# Nanobody substitutions against a Rhodanobacteraceae antibiotic biosynthesis monooxygenase

The surface this nanobody covers is made of helices and adjoining loops, where hydrophobic side chains lie among charged ones. It belongs to an antibiotic biosynthesis monooxygenase from Rhodanobacteraceae. All structures and effects on binding described here are computed, and none has been tested by experiment.

Target sequence: MATALSVSPALSVFRIDRFTVPEKALGRFVAQLRQTQQALDLLPGCLQNLVLTQPAVEGAYGVMTVVEWADEDAFVEARAVMRRTYDEVSFDPMAFMTELGVTADMGTYHRLIGM

Starting nanobody: QVQLQESGGGLVQPGGSLRLSCAASGTTSLRYLTGWYRQAPGKERELVASILRSGYTKYAESVEGRFTISRDNVKNTLYLQMNSLKPEDTAMYYCRDFISNSWGQGTQVTVSS

A model of the two together, with the target as the first chain:
């Protein structure tokens, strides 16, 4: 038996964010997103980290991030770590998105059991 | 502003060991998430190891079991202990503060028989 299979069965927590990004803001948005997603990939319990894009429609790009956390504790801790790190550099992600005209639909999901 | 300075690189035979250091200076200490990258000639920089202020570590598969990352939060210094060195570990090694996206100037490690 692989040692990784000895942990208790816990349901993954998926954080899925969908952004609508004006074309003029894409460069700045993606640069910041890359830094954020690289940091998340290194935190405890990050099992999957995807950044997905859609072709531009009427001057705006769709960007979606999908991050899988091993359990609720990993997800909560990751949020706390990122908040602390943003505070240390005085970065306000909501103000940043507002400045760029980026809108977001952010959500937390779990697997649908019994499918 | 965080300024990072690597040291401890050098020429070593296969199977040897080196200990790299990265000192943080300026007005702030080492941030929460730091790590080591390396870049061999003609290749992209790759993550070697990362460490949170809490002590949680993560390693590239190619170095796991041979390299150990650590940090001294009092001295604001990041370390990389490299054991059982192989020729493929030859690279310029950089420390990184992920939050400020700050990099050091690098220290060369050359593993040659």
């Amino acid at each position: 038996m692989a040692t990784a299979l000895s942990v208790s069965p816990a349901l993954s927590v998926f954080r899925i964010d969908r952004f609508t990004v004006p074309e003029k803001a894409l460069g700045r948005f993606v640069a910041q997103l890359r830094q954020t997603q690289q940091a998340l990939d290194l935190l405890p319990g990050c099992l999957q980290n995807l950044v997905l894009t859609q072709p531009a429609v009427e001057g705006a790009y769709g960007v979606m991030t999908v991050v899988e956390w091993a359990d609720e504790d990993a997800f909560v801790e990751a949020r706390a770590v990122m908040r602390r790190t943003y505070d240390e550099v005085s970065f306000d992600p909501m103000a940043f998105m507002t400045e760029l005209g980026v809108t977001a639909d952010m959500g937390t999901y779990h697997r649908l059991i019994g499918m | 502003q965080v300024q990072l300075q690597e040291s401890g690189g050098g020429l070593v035979q296969p199977g040897g060991s080196l200990r790299l250091s990265c000192a943080a200076s300026g007005t702030t200490s080492l941030r929460y998430l730091t790590g080591w990258y390396r870049q061999a000639p003609g290749k992209e920089r790759e993550l070697v190891a990362s460490i949170l202020r809490s002590g949680y570590t993560k390693y590239a598969e190619s170095v796991e079991g041979r390299f150990t990352i650590s940090r001294d939060n009092v001295k604001n210094t990041l370390y990389l202990q490299m054991n059982s060195l192989k020729p493929e570990d030859t690279a310029m090694y950089y420390c990184r503060d992920f939050i400020s996206n700050s990099w050091g100037q690098g220290t060369q490690v050359t593993v040659s028989s």

Residues are numbered sequentially along each chain, without an antibody numbering scheme. Every substitution is in the binder, and each variant is built on and compared with the current lead, initially the starting nanobody.

## 1. Positions 34 and 53

What follows from combining p.Thr34Pro and p.Arg53Lys? Thr34 in CDR1 has no steady target contact, while Arg53 in CDR2 lies near a like charge, the target's Arg84.

The pair is predicted to be damaging, and no reliable binding pose emerges. Lysine keeps the positive charge, whereas proline removes a backbone hydrogen-bond donor and might disturb the fold, but their effects cannot be separated here.

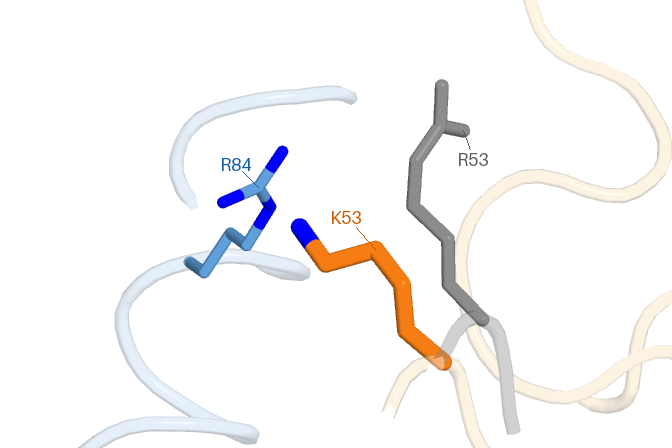
Binder p.Arg53Lys is overlaid on the earlier pose near target Arg84, with the old side chain gray, the new one orange and target residues blue. In every panel, a dashed line is a polar contact in that particular model; the description keeps to bonds found in a majority of the models.

## 2. Position 58

Lys58 in CDR2 hydrogen-bonds to the backbone of target Asp41 and rests against target Leu42. How does p.Lys58Ser fare?

Predicted binding is weaker, and the model cannot place the nanobody with confidence. Serine can form hydrogen bonds, but is probably too short to replace either of lysine's contacts.

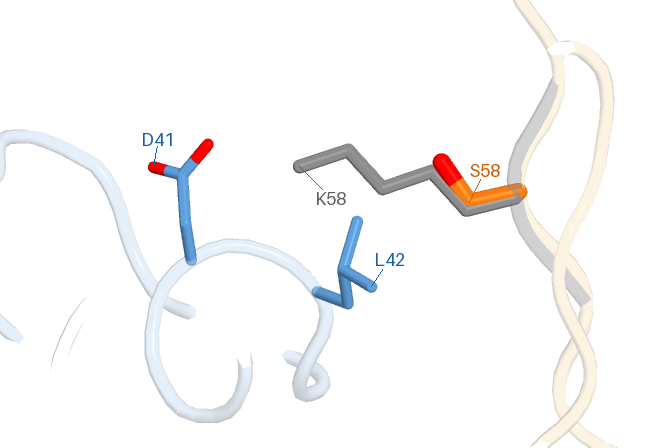
Binder p.Lys58Ser is overlaid on the earlier pose beside target Asp41 and Leu42.

## 3. Positions 28 and 54

Neither Thr28 in CDR1 nor Ser54 in CDR2 touches the target consistently. What do p.Thr28Ile and p.Ser54Ala do together?

The calculation disfavors them and yields no dependable pose. Both remove a hydroxyl, but the starting contacts do not explain the result.

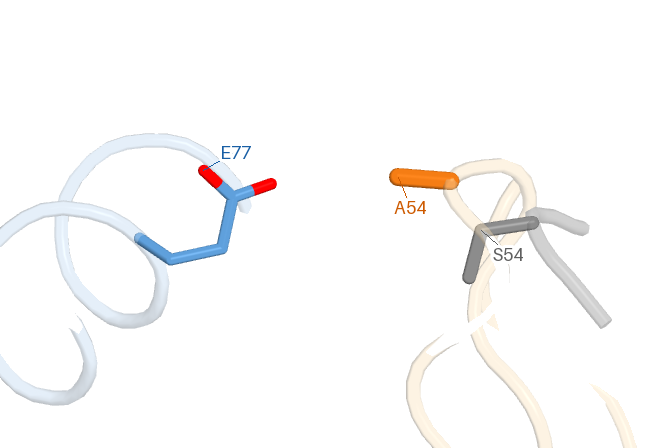
Binder p.Ser54Ala is shown with target Glu77.

## 4. Position 99

Ile99 in CDR3 lies against the target's Thr85 and Val89. What is the effect of p.Ile99Val?

It is computed to be unfavorable, leaving the binding arrangement uncertain. Valine is similarly branched but one carbon smaller, so it may reach these residues less well.

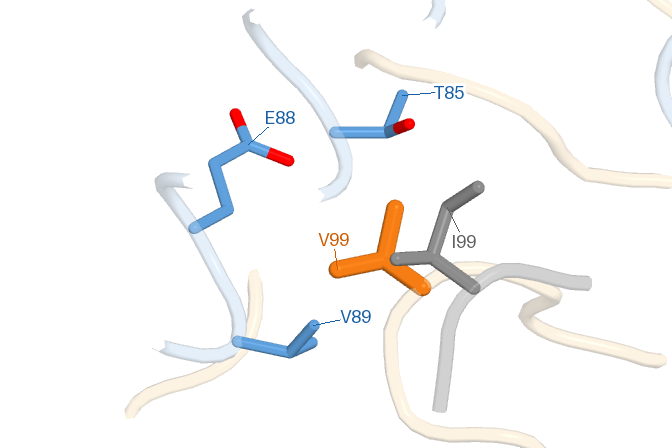
Binder p.Ile99Val is overlaid on the earlier pose near target Thr85, Glu88 and Val89.

## 5. Position 96

How does the interface respond to p.Arg96His, given that this CDR3 arginine hydrogen-bonds to target Gln38?

The substitution is predicted to be damaging, and no convincing complex forms in the model. Histidine is shorter and usually uncharged, and may be unable to reach the glutamine.

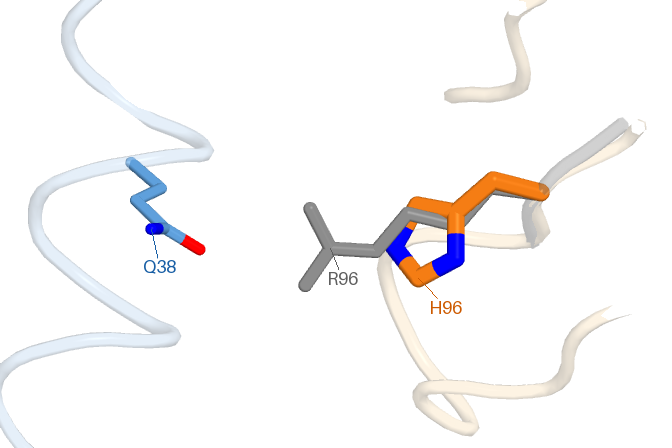
Binder p.Arg96His is overlaid on the earlier pose with target Gln38.

## 6. Positions 31 and 98

Arg31 in CDR1 leans on target Glu88, and Phe98 in CDR3 on target Leu42. What happens with p.Arg31Trp and p.Phe98Leu?

Predicted binding is weaker, with no trustworthy pose to inspect. Losing a positive charge near the glutamate or an aromatic ring on the leucine could each be responsible.

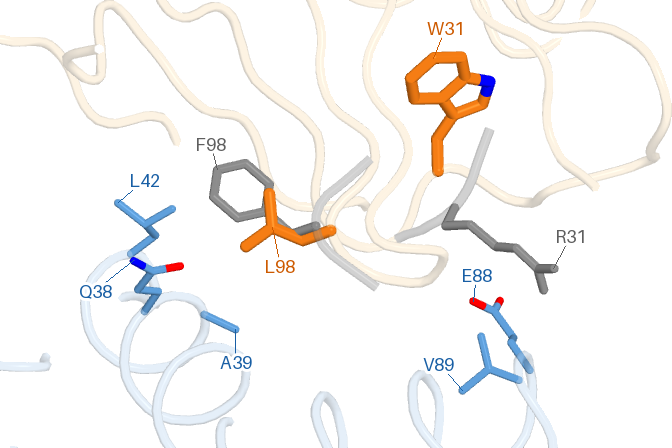
Binder p.Arg31Trp and p.Phe98Leu are overlaid on the earlier pose near target Gln38, Leu42 and Glu88.

## 7. Position 32

Tyr32 in CDR1 sits against the target's Val81. What comes of p.Tyr32Glu, which trades its ring for an acid?

The substitution is predicted to be advantageous, and this variant becomes the current lead. Glu32 still touches Val81 and adds a salt bridge to target Arg84. The likely reason is that its carbon stem preserves some packing while its carboxylate complements a nearby positive charge.

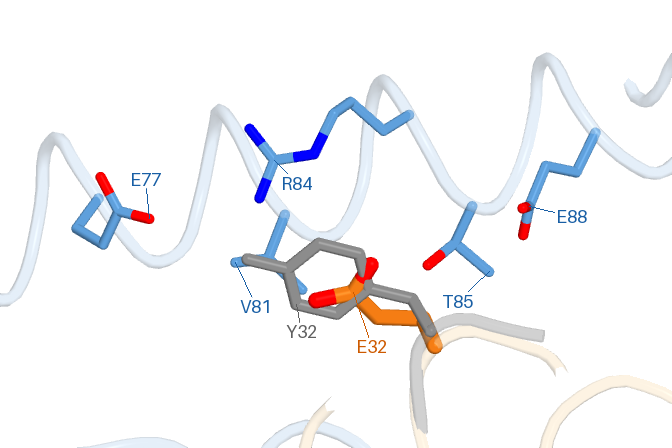
Binder p.Tyr32Glu is shown among target Val81, Arg84 and Glu88.

## 8. Positions 52 and 56

In CDR2, Leu52 contacts target Leu43 and Pro44, and Tyr56 also contacts Pro44. How do p.Leu52Ile and p.Tyr56Met compare?

The pair is disfavored by the calculation. Met56 stays on Pro44, but Ile52 only grazes target Leu43, Glu77 and Val81. Binder Ser50 gains a hydrogen bond to the backbone of target Leu42, and binder Phe98 reaches target Gln38. These additions apparently fail to offset looser packing at 52, the missing ring at 56, or both.

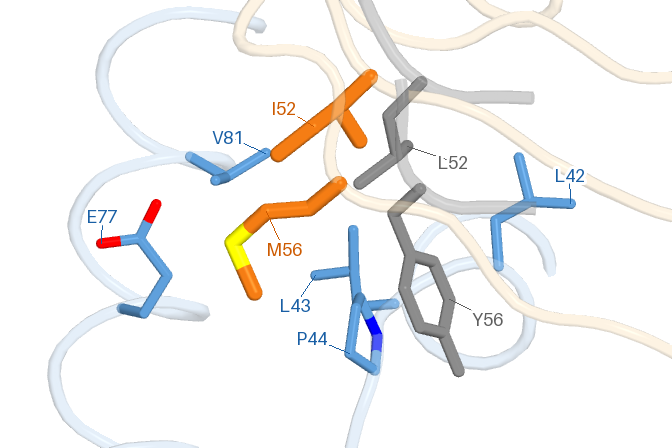
Binder p.Leu52Ile and p.Tyr56Met are shown near target Leu43, Pro44, Glu77 and Val81.

## 9. Positions 31 and 50

In the current lead, Arg31 merely brushes target Glu88 and Val89, while Ser50 in CDR2 lies against target Leu42. What results from p.Arg31Met with p.Ser50Trp?

Predicted binding is much weaker, and the nanobody has no well-defined placement. Tryptophan may crowd a space that serine already fills, although the loss of arginine could contribute.

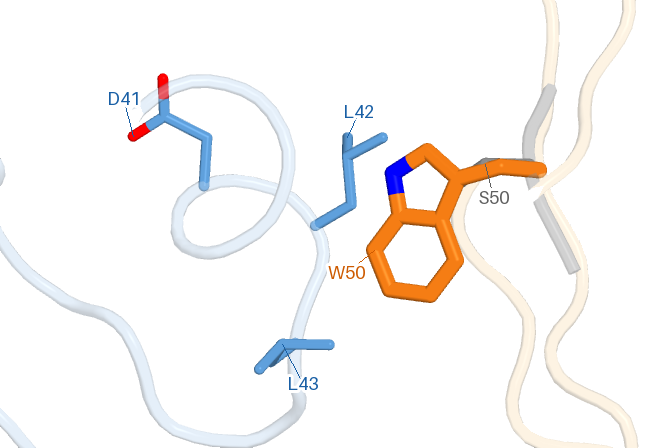
Binder p.Ser50Trp is overlaid on the earlier pose beside target Asp41, Leu42 and Leu43.

## 10. Position 53

With Glu32 in the binder, Arg53 forms a salt bridge to target Glu88. What does p.Arg53Phe do?

It is computed to be strongly unfavorable, and the pose becomes unreliable. Phenylalanine cannot pair with an acid, and a nonpolar ring probably suits these charged surroundings poorly.

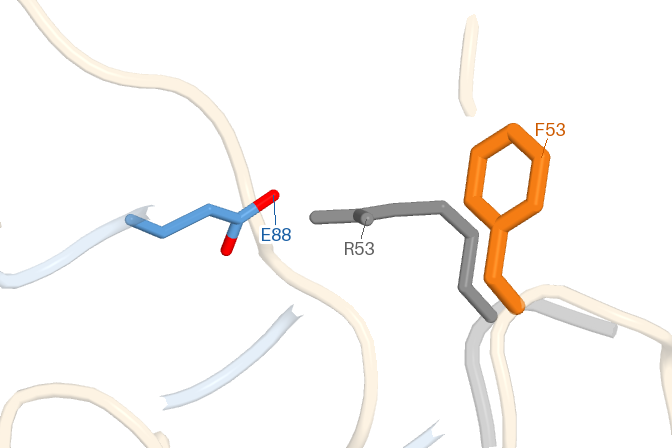
Binder p.Arg53Phe is shown with target Glu88.

## 11. Positions 31 and 53

What if p.Arg31Ile and p.Arg53Ile replace both the arginine that skims target Glu88 and Val89 and the one that forms a salt bridge to Glu88?

The combination is predicted to be highly damaging, with no credible pose. Two positive charges disappear near an acid. This fits the phenylalanine result at 53, though the share due to position 31 is unknown.

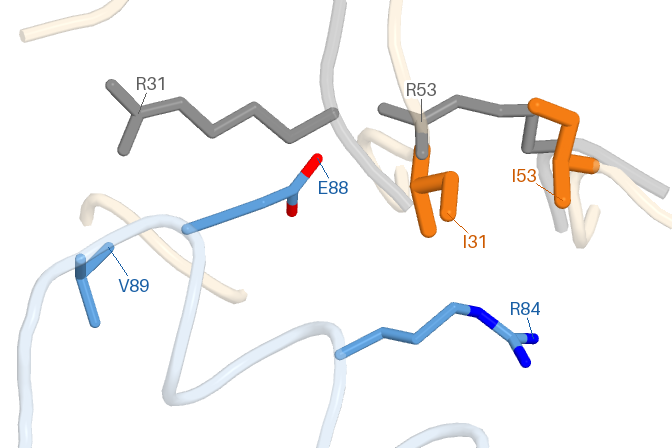
Binder p.Arg31Ile and p.Arg53Ile are overlaid on the earlier pose near target Arg84, Glu88 and Val89.

## 12. Positions 33 and 53

Leu33 in CDR1 touches target Ala39 and Leu42, and Arg53 pairs with target Glu88. How does p.Leu33Phe with p.Arg53Lys perform?

Predicted binding is stronger, so both substitutions enter the current lead. Phe33 spans target Leu42, Leu43, Pro44 and Val81, while Lys53 lacks the salt bridge and only lightly meets target Glu77. Broader hydrophobic coverage is a plausible explanation, although neither substitution is isolated. The Glu88 bridge is evidently dispensable in this setting.

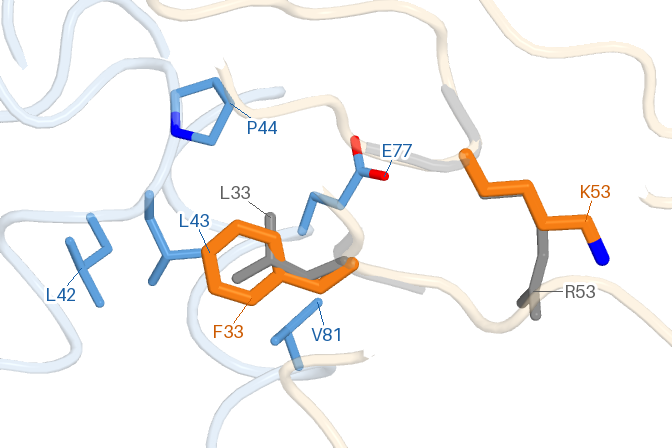
Binder p.Leu33Phe and p.Arg53Lys are shown near target Leu42, Leu43, Pro44, Glu77 and Val81, with the old binder overlaid on the new pose.

## 13. Position 52

Leu52 now rests on the target's Pro44 and Glu77. What is the consequence of p.Leu52Pro?

The calculation strongly disfavors it and settles on no reliable arrangement. Proline has less reach than leucine and restricts the backbone, so it may both lose packing and distort CDR2.

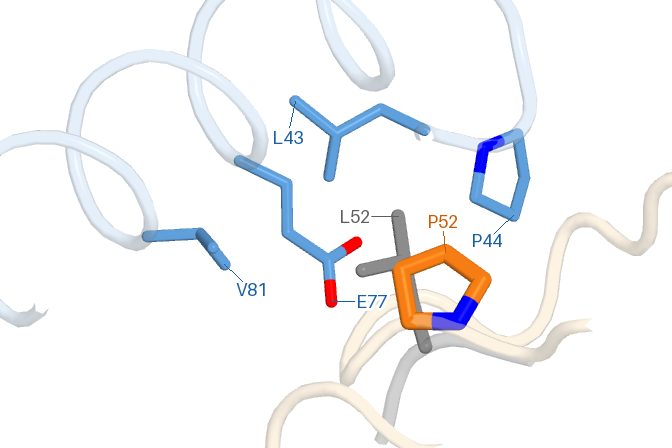
Binder p.Leu52Pro is overlaid on the earlier pose among target Leu43, Pro44, Glu77 and Val81.

## 14. Position 50

Ser50 hydrogen-bonds to the backbone of target Leu42 in the current lead. Where does p.Ser50Glu leave the design?

Predicted binding is far weaker, and the complex cannot be modeled confidently. Glutamate is larger and cannot normally donate a hydrogen bond to a backbone carbonyl. Together with the tryptophan variant, this suggests a tight space.

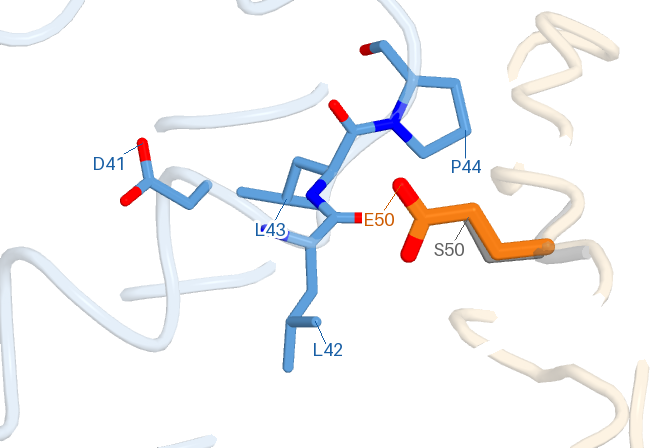
Binder p.Ser50Glu is overlaid on the earlier pose beside target Asp41, Leu42, Leu43 and Pro44.

## 15. Positions 50 and 99

Ser50 bonds to the backbone of target Leu42, and Ile99 now lies against target Arg84. What do p.Ser50Gly and p.Ile99Pro bring?

The pair is computed to be unfavorable. Gly50 has no hydroxyl for that bond and scarcely contacts Leu42, while Pro99 meets target Thr85 and Val89. Binder Phe98 leaves Leu42 for target Gln35 and Ala39. A looser hold on Leu42 from both loops may explain the result, without showing which substitution matters more.

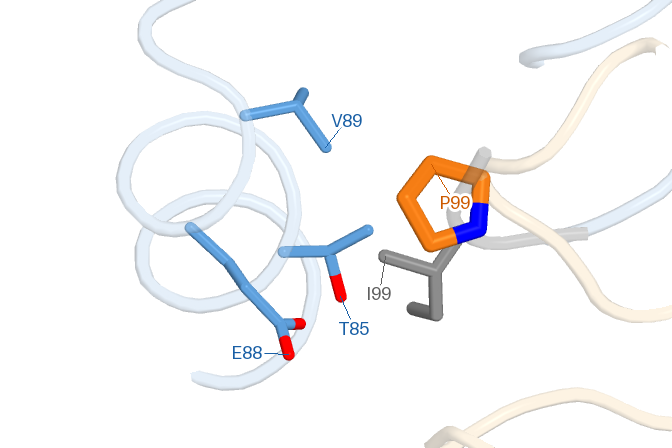
Binder p.Ile99Pro is shown near target Thr85, Glu88 and Val89, with the old binder overlaid on the new pose.

## 16. Positions 56 and 98

Tyr56 hydrogen-bonds to target Asp71 and touches target Ala74, while Phe98 covers target Leu42. What is the effect of p.Tyr56Lys with p.Phe98Leu?

Together they are predicted to be severely damaging. Yet Lys56 lies against target Glu77 and forms a salt bridge with it, and Leu98 contacts target Gln38, Ala39 and Leu42. New contacts need not be better ones: an exposed salt bridge and a smaller hydrophobic group may be poor compensation for two aromatic rings and the Asp71 bond.

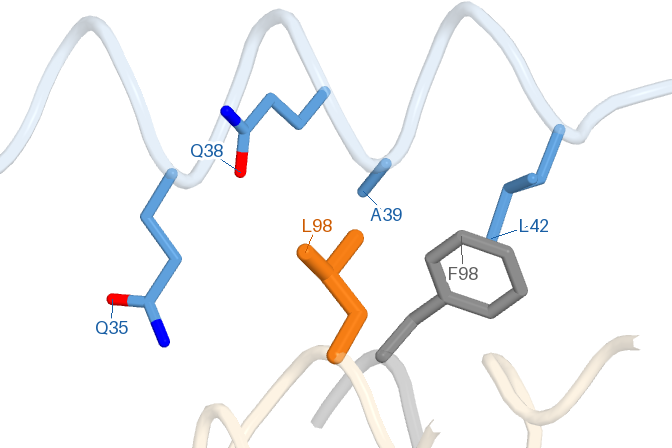
Binder p.Phe98Leu is shown near target Gln35, Gln38, Ala39 and Leu42, with the old binder overlaid on the new pose.

## 17. Positions 33 and 34

Phe33 touches target Leu42, Leu43, Pro44 and Val81, whereas Thr34 has no lasting target contact. How do p.Phe33Trp and p.Thr34Ser fare?

The calculation favors them, and both are carried into the current lead. Trp33 contacts target Ala39, Leu42, Leu43, Val81 and Thr85. Binder Leu52 also reaches Val81, and Lys53 gains a backbone hydrogen bond with target Glu77. The larger ring probably fills the hydrophobic patch more completely. Ser34 makes no steady contact, but an indirect contribution remains possible.

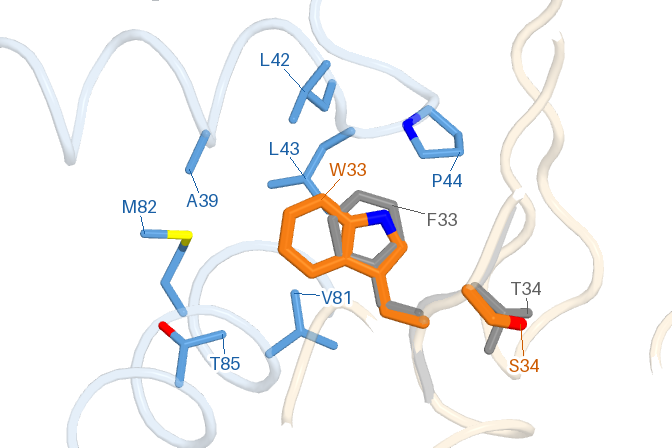
Binder p.Phe33Trp and p.Thr34Ser are shown near target Ala39, Leu42, Leu43, Val81 and Thr85.

## 18. Position 98

Phe98 still rests on the target's Leu42. What happens with p.Phe98Pro?

The substitution is computed to be very unfavorable, and no secure pose is found. Proline removes the aromatic surface and may reshape CDR3. Both variants containing Leu98 also fall behind, which is consistent with a preference for the ring.

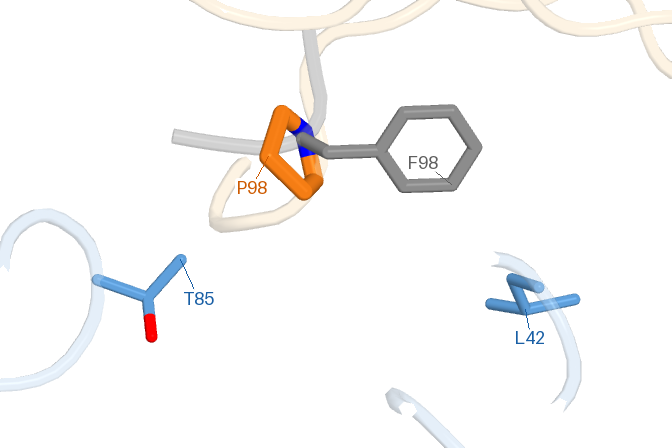
Binder p.Phe98Pro is overlaid on the earlier pose near target Leu42 and Thr85.

## 19. Positions 33 and 53

Trp33 spans target Ala39, Leu42, Leu43, Val81 and Thr85, and Lys53 has a backbone hydrogen bond with target Glu77. What follows from p.Trp33Leu and p.Lys53Arg, which restore the starting residues?

Predicted binding is much weaker, and the pose shifts. Leu33 reaches only Ala39 and Leu42, and Arg53 sits near the like charge of target Arg84. Binder Ser50 loses its bond to Leu42, and binder Leu52 loses Glu77 and Val81. In CDR3, Arg96 gains a hydrogen bond to target Gln38, and Phe98 gains contacts with Gln38 and Ala39. Reduced hydrophobic coverage and charge repulsion may both contribute.

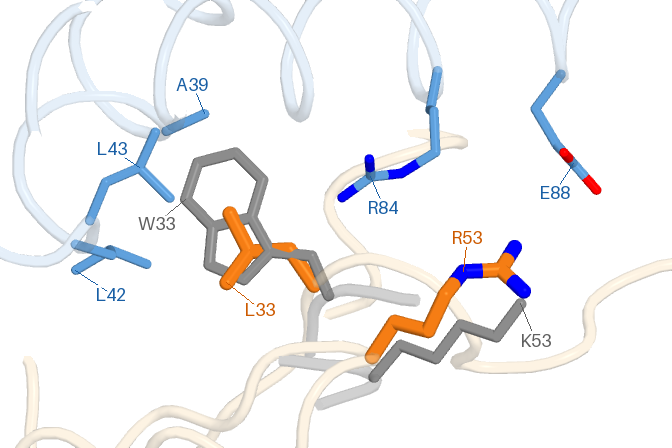
Binder p.Trp33Leu and p.Lys53Arg are shown near target Ala39, Leu42, Arg84 and Glu88, with the old binder overlaid on the new pose.

## What the predictions favor

The best design overall is variant 17, which differs from the start by p.Tyr32Glu, p.Leu33Trp, p.Thr34Ser and p.Arg53Lys. Its predicted binding is far stronger than the starting nanobody's, and its modeled interface is of moderate confidence.

Final nanobody: QVQLQESGGGLVQPGGSLRLSCAASGTTSLREWSGWYRQAPGKERELVASILKSGYTKYAESVEGRFTISRDNVKNTLYLQMNSLKPEDTAMYYCRDFISNSWGQGTQVTVSS

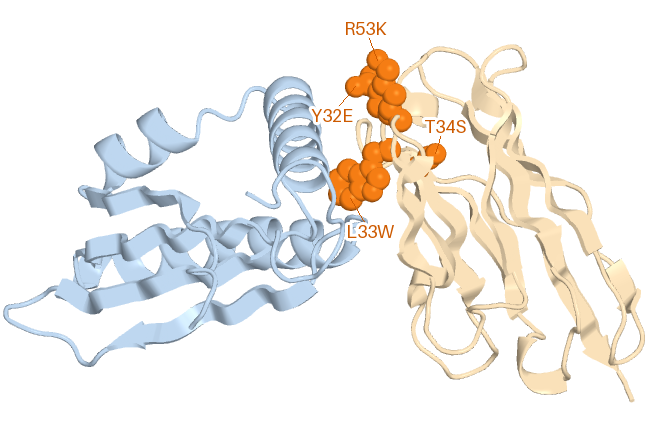
The final complex is shown with the target pale blue, the binder pale orange and the side chains that differ from the start as orange spheres.

The predictions favor a large aromatic residue at binder position 33, covering the patch formed by target Ala39, Leu42, Leu43, Val81 and Thr85, although that position is never changed alone. Around it, binder Phe98 and framework Leu47 meet target Leu42, Leu52 reaches from target Leu43 and Pro44 to Val81, and Ile99 lies against target Val81 and Arg84.

Among the polar contacts, an acid at binder position 32, facing target Arg84, is the one improvement traced to a single substitution. The models also favor a small hydroxyl at 50 for the target's Leu42 backbone, a long lysine at 58 for its Asp41 backbone, and tyrosine at 56 for its Pro44, Asp71 and Ala74. Binder Lys53 and Ser54 hydrogen-bond with target Glu77. Arginine is preferred to histidine at 96, though it has no steady contact in the final model.

The calculations argue against bulk or negative charge at binder position 50, hydrophobic residues at 53, proline at 52 or 98, and shorter side chains at 58 or 99. With less certainty, because the substitutions come in pairs, they also discourage hydrophobic residues at 31, proline at 34, and giving up the aromatic rings at 33 and 56.